The target is the molybdopterin synthase sulfur carrier subunit from Gammaproteobacteria.

Target sequence: MINIKVLFFANFRELLGCSSMSVELKANADIGDLCDAIKEKGENWSALFSNVQSNVKTDLQSKLMIAVNQEMTTLEYSLKNGDEVAFFPPVTGG

Starting minibinder sequence: PSEEEIAREIARLIVRRHRELGLSVASPAGKRLLLELMGELQEEYTKRYGLRSAEEVMRALARGVREARRILREEQGISEEEEAAANQ

Every structure and every effect on binding described here is a computed prediction, and none has been measured.

Trial 1 changes the binder's Gln88 to Thr. In this variant, the binder's predicted hold on the target is essentially unchanged. Gln88, the last residue of the chain, only grazes the target's Lys5 and Asn81, and the shorter Thr makes no lasting contact. The binder's Arg66 also slips off the target's Glu71. These peripheral contacts appear to contribute little, and the starting sequence remains the working design.

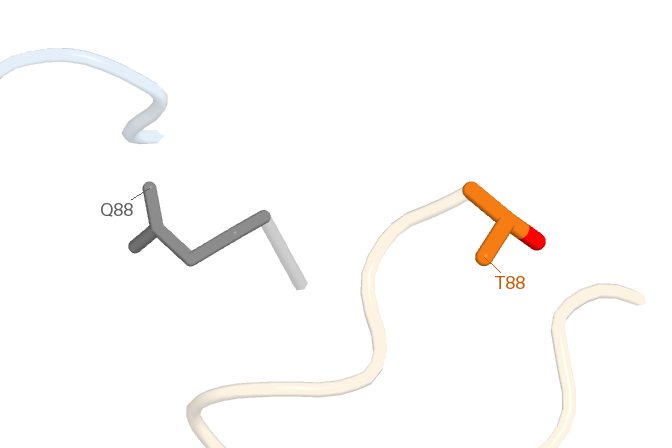
Gln88 to Thr, with the old binder laid onto the new pose and the old side chain in gray and the new in orange; target residues, blue in these close-ups, are too distant to be drawn here. Here and below, any dashes link polar atoms that lie close in one sampled model; the text follows the consensus of the predictions, so the two can differ.

Trial 2 changes Met58 to Arg, in the binder's third helix. The variant is predicted to perform like the working design. Met58 lies against the target's Met65 and Met72. Arg keeps the Met72 contact and gives up Met65, instead resting against the target's Lys63 and hydrogen bonding to its backbone. Elsewhere, the binder's Arg66 leaves the target's Glu71, and the binder's Arg69 loses a hydrogen bond to the backbone of the target's Asn69. Gains and losses plausibly cancel, and the mutation is not kept.

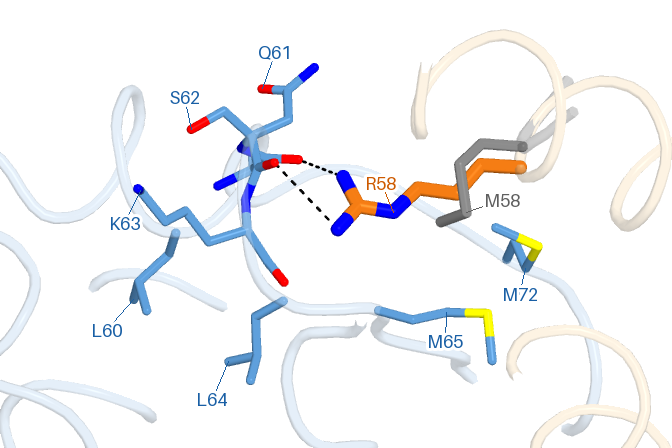
Met58 to Arg, shown with target residues Leu60 through Met65 and Met72.

Trial 3 changes Arg32 to Tyr, in the second helix. After this mutation, the binder is predicted to bind much more loosely. Arg32 leans on the target's Phe9 and sits near the like charge of the target's Arg13, so an uncharged aromatic residue might seem a good match. Yet the variant cannot be placed on the target with confidence, leaving no new contacts to examine. The site may need arginine's flexibility or its charge. Arg32 stays.

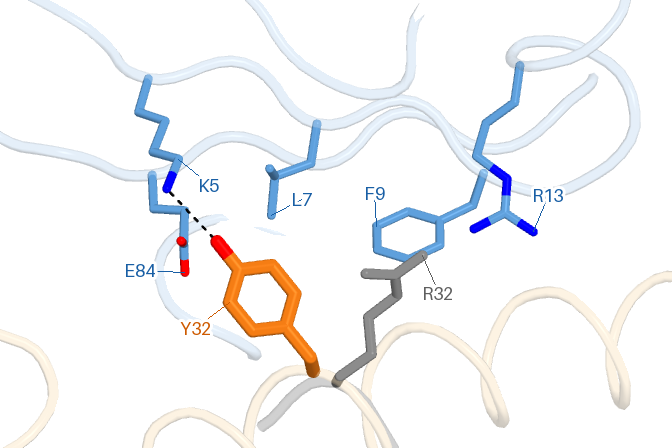
Arg32 to Tyr, shown with the target's Lys5, Leu7, Phe9, Arg13 and Glu84.

Trial 4 changes Arg66 to His, in the third helix. The binder with His66 is expected to bind about as avidly as the working design. Arg66 rests against the target's Glu71, which the shorter His scarcely reaches. The binder's Arg69 and Asn87 also each lose a hydrogen bond to the target's Asn69. These contacts seem dispensable, but nothing is gained and the working design stands.

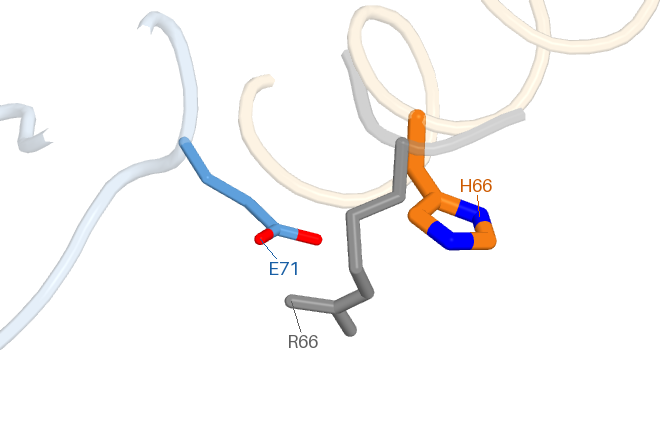
Arg66 to His, shown with the target's Glu71.

Trial 5 combines Met58 to Arg with Ala86 to Ser, in the binder's fourth helix. The takeaway for this pair is that predicted binding improves. Where Met58 touched the target's Met65 and Met72, Arg58 lies along Lys63 and Met72 and hydrogen bonds to the backbone of both Lys63 and Leu64. Arginine suits such a site because its hydrocarbon stem can cover a nonpolar surface while its tip donates bonds to backbone carbonyls. Neither Ala nor Ser at binder position 86 has a lasting target contact. Meanwhile, the binder's Arg69 and Asn87 lose their hydrogen bonds to the target's Asn69, and Arg69 moves off the target's Gln70.

Arg58 alone made no clear difference in trial 2, and Ser86 has not been tried alone, so the gain belongs to the pair. Both mutations enter the working design.

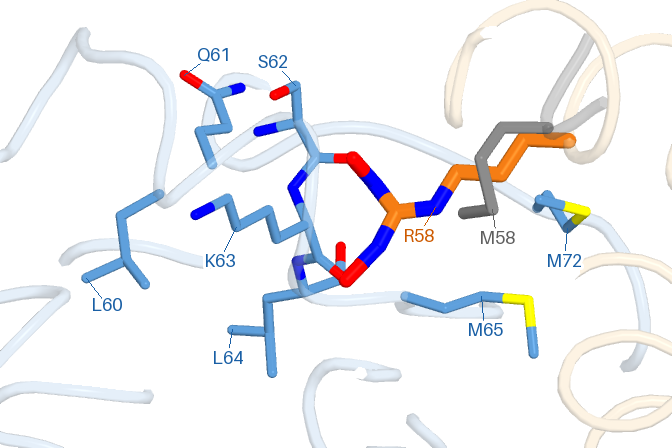
Met58 to Arg, shown with target residues Leu60 through Met65 and Met72.

Trial 6 changes Gln42 to His, in the second helix. When this mutation is modeled, the stability of the complex is about the same. Both side chains sit against the target's Met65 and Val91, suggesting that either medium-sized polar residue can cover this nonpolar patch. The working design keeps Gln42.

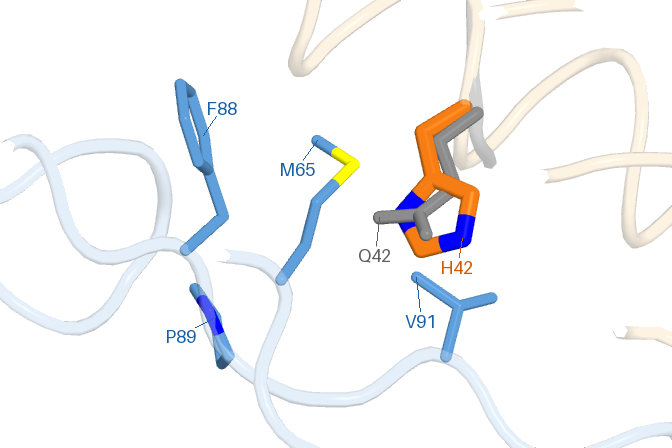
Gln42 to His, shown with the target's Met65, Phe88, Pro89 and Val91.

Trial 7 changes Ala60 to Gly, in the third helix. In this variant, the binder's predicted hold on the target is stronger. Neither residue makes a lasting contact with the target, so the contacts do not explain the gain. Glycine usually makes a helix less stable, but removing a methyl group might let this one settle differently within the binder. Gly60 joins Arg58 and Ser86 in the working design.

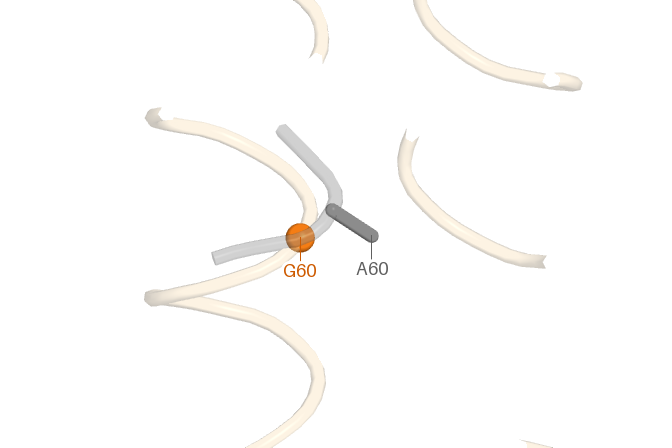
Ala60 to Gly, with no target residue near enough to be drawn.

Trial 8 combines Lys31 to Gln, in the second helix, with Arg66 to Asp, in the third. The variant is predicted to fall far short of the working design. Lys31 lies against the target's Gln70 and Arg66 against its Glu71, but the variant has no reliable bound arrangement to compare with these. Two positive charges are removed, and Asp66 would bring a negative one near Glu71. Repulsion there would fit the earlier tolerance of His66, although the loss of Lys31 could matter just as much. Neither mutation is kept.

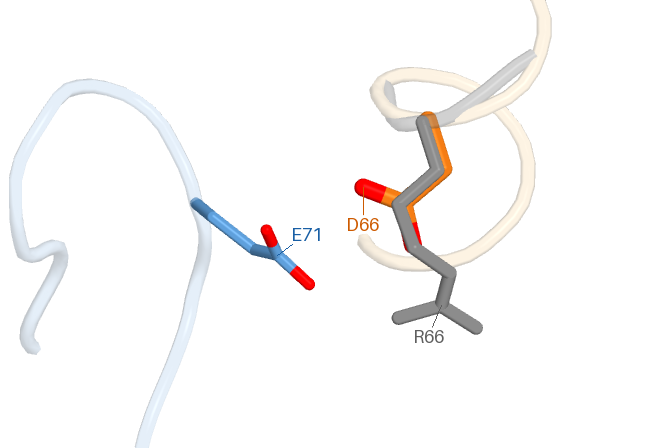
Arg66 to Asp, with the variant laid onto the earlier design's pose and the target's Glu71 drawn.

Trial 9 changes Asn87 to Thr, in the fourth helix. After this mutation, the binder is predicted to bind more loosely. Asn87 sits against the target's Asn69, whereas the branched Thr only brushes Asn69 and Gln70. The binder's Arg69 gains a hydrogen bond to the backbone of the target's Gln70 but loses its salt bridge with Glu71, and the binder's Arg66 leaves Glu71 too. The new bond apparently does not make up for the looser fit along this target loop. Asn87 stays.

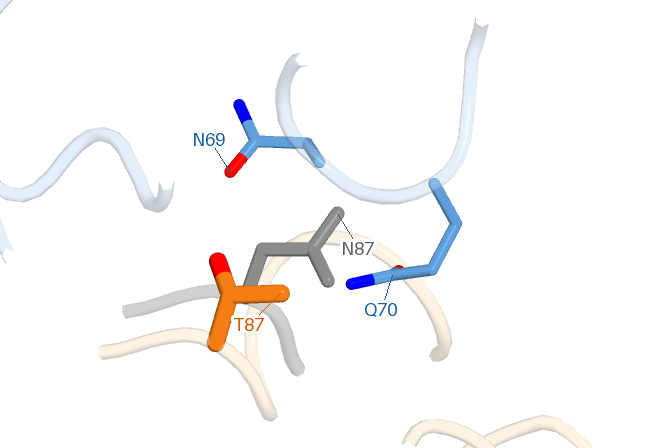
Asn87 to Thr, shown with the target's Asn69 and Gln70.

Trial 10 changes Arg58 to Asp. The binder with Asp58 is expected to bind less avidly than the working design. In the working design, Arg58 hydrogen bonds to the backbone of the target's Lys63 and Leu64 and now lies over both Met65 and Met72. Asp makes only glancing contact with Lys63 and Met72. It is too short to cover the methionines and cannot donate hydrogen bonds to carbonyls. Since Met also served at this position, a long side chain with nonpolar surface seems to be the basic requirement. Arg58 is retained.

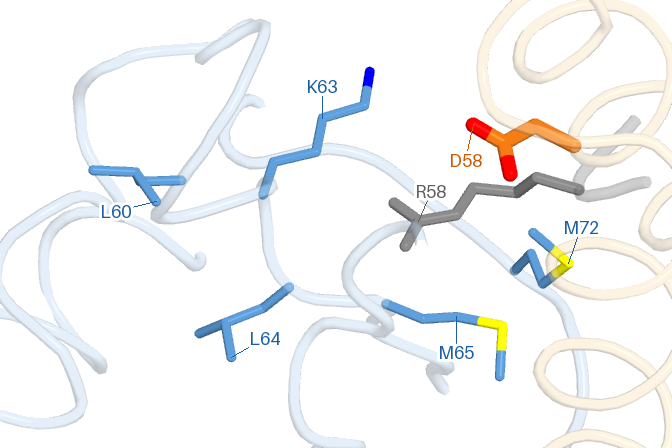
Arg58 to Asp, shown with the target's Leu60, Lys63, Leu64, Met65 and Met72.

Trial 11 changes Leu35 to Ile, in the second helix. The takeaway is that predicted binding deteriorates sharply. Leu35 nestles among the target's Phe9, Gln70, Ala86 and Phe88. Ile keeps the nonpolar neighbors but loses Gln70, and the binder's Arg58 comes away from the target's Met65. Leu and Ile are equal in size and similarly hydrophobic, but Ile branches closer to the backbone. So large a penalty suggests that this site selects for shape as well as hydrophobicity. Leu35 stays.

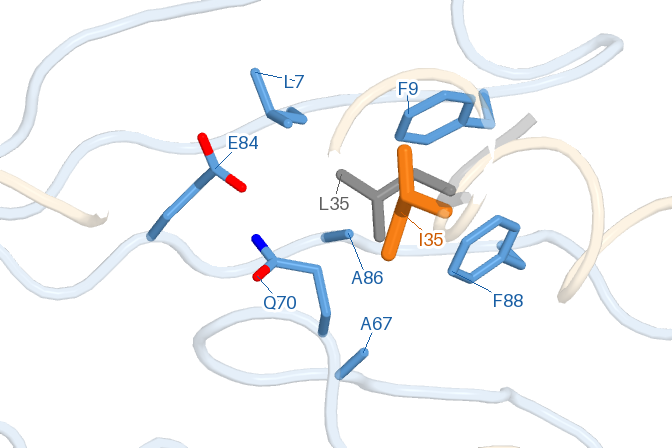
Leu35 to Ile, shown with the target's Leu7, Phe9, Ala67, Gln70, Glu84, Ala86 and Phe88.

Trial 12 combines Lys31 to Arg with Leu34 to His, about a turn apart on the second helix. When the pair is modeled, the complex is strongly destabilized. Both original residues contact the target's Gln70. Arg31 still does, but His34 hardly reaches it. The binder's Arg69 moves against Gln70 and loses its salt bridge with the target's Glu71. Replacing a nonpolar leucine with a polar ring may disturb the fit around Gln70, though neither mutation is tested alone and the cost cannot be assigned to one. Both are dropped.

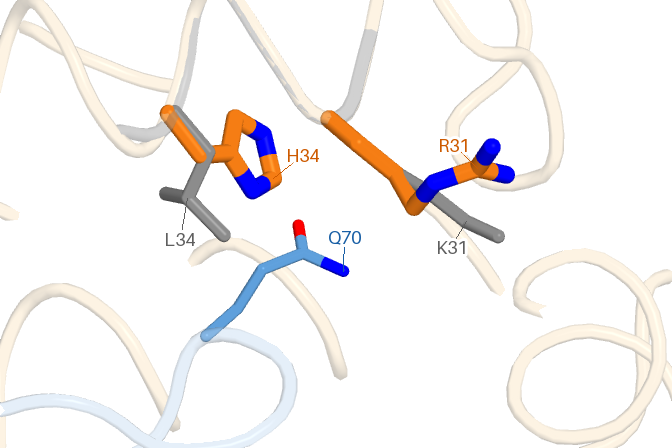
Lys31 to Arg and Leu34 to His, shown with the target's Gln70.

Trial 13 changes Glu36 to Leu, in the second helix. In this variant, the binder's predicted hold on the target is weaker. Glu36 both touches the target's Phe9 and forms a salt bridge with its Arg13. Leu preserves the contact with Phe9 but has no charge to offer Arg13. The lost salt bridge is the likely cost, and a more hydrophobic side chain beside the ring does not repay it. Glu36 is kept.

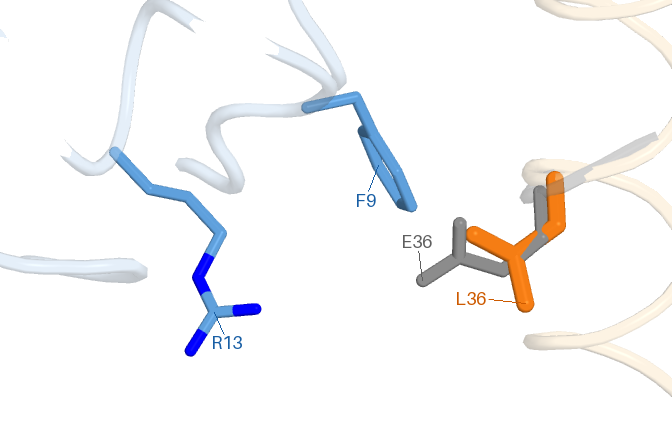
Glu36 to Leu, shown with the target's Phe9 and Arg13.

Trial 14 changes Leu51 to Val, in the loop between the second and third helices. The variant is predicted to underperform the working design. In the working design, Leu51 contacts the target's Gln61 along with Val91, Thr92 and Gly93 of its C-terminal tail. Val loses all of these and touches only the terminal Gly94. Leucine's extra reach probably lets it fit between the tail and the body of the target, and it stays.

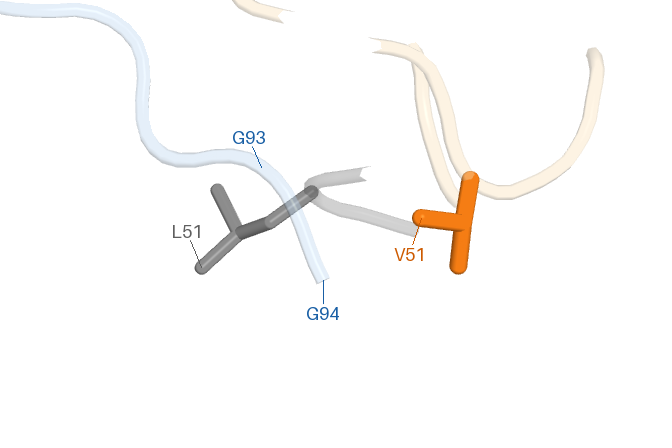
Leu51 to Val, with the old binder laid onto the new pose and the target's Gly93 and Gly94 drawn.

Trial 15 changes Arg16 to Glu, in the first helix. After this mutation, the binder is predicted to bind as before. Neither residue has a lasting contact with the target, which probably explains why even a charge reversal is tolerated. The working design is unchanged.

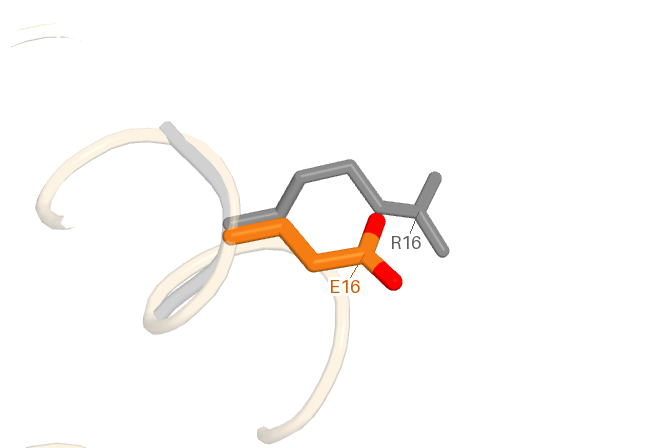
Arg16 to Glu, with no target residue near enough to be drawn.

Trial 16 combines Gln42 to Trp with Leu51 to Asp. The binder with this pair is expected to bind less avidly than the working design. Trp42 keeps the contact with the target's Met65 but loses Val91. Asp51 touches the target's Thr92 and hydrogen bonds to the backbone of Gly93, giving up Gln61 and Val91. The tail finds new partners, with Val91 meeting the binder's Glu43 and Lys47, and Thr92 meeting the binder's Thr46.

Further away, the binder's Leu35 loses the target's Ala86, and Arg58 loses both Met65 and its bond to the Lys63 backbone. The new contacts at the edge seem a poor exchange for those at the center, although the roles of the two mutations cannot be separated. Neither is kept.

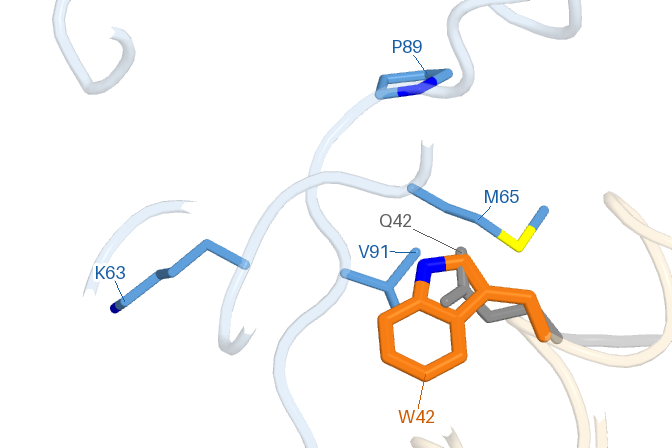
Gln42 to Trp, shown with the target's Lys63, Met65, Pro89 and Val91.

The best design overall is the one reached in trial 7, carrying Met58 to Arg, Ala60 to Gly and Ala86 to Ser. It is predicted to bind far better than the starting design, and its interface is modeled with confidence.

Final sequence: PSEEEIAREIARLIVRRHRELGLSVASPAGKRLLLELMGELQEEYTKRYGLRSAEEVRRGLARGVREARRILREEQGISEEEEAASNQ

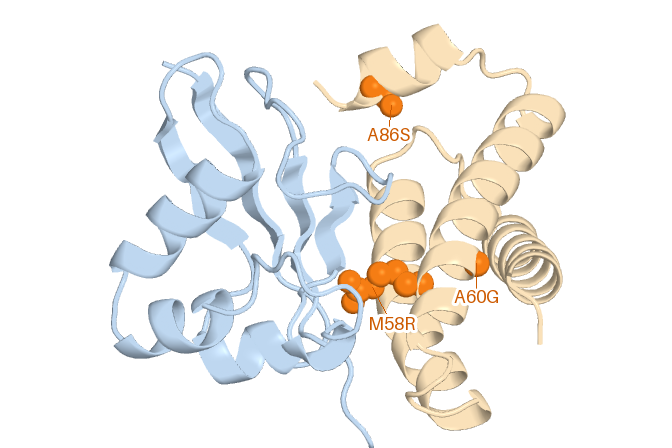
The whole final complex, with the target in pale blue, the binder in pale orange and the side chains that differ from the start as orange spheres.

The predictions favor a binder whose second and third helices cover the target's nonpolar surface at Phe9, Met65, Met72, Ala86 and Phe88. Binder position 35 is best served by leucine, with Met38, Leu61 and Ala62 adding cover over the target's Met72. Position 58 needs a long side chain, and the best design uses an arginine that spans the target's methionines and bonds to the backbone of Lys63 and Leu64. Leucine is favored at 51 against the target's tail, while nearby position 42 accepts Gln or His.

Around this core, the predictions favor complementary charges. The binder's Glu36 pairs with the target's Arg13 and its Arg69 with Glu71, and in the final model its Arg32 pairs with Glu84. The binder's Lys31 and Leu34 are best left against the target's Gln70, and its Asn87 against Asn69. Gly60 and the pairing of Ser86 with Arg58 are also favored, though neither Gly60 nor Ser86 has a lasting target contact, while the changes tried at binder positions 16 and 88 make little difference.

The predictions argue against Ile at 35, Tyr at 32, Thr at 87, shorter side chains at 51 or 58, and removing the negative charge at 36. Asp at 66, His at 34 and Trp at 42 also call for caution, though each was tried only alongside another mutation.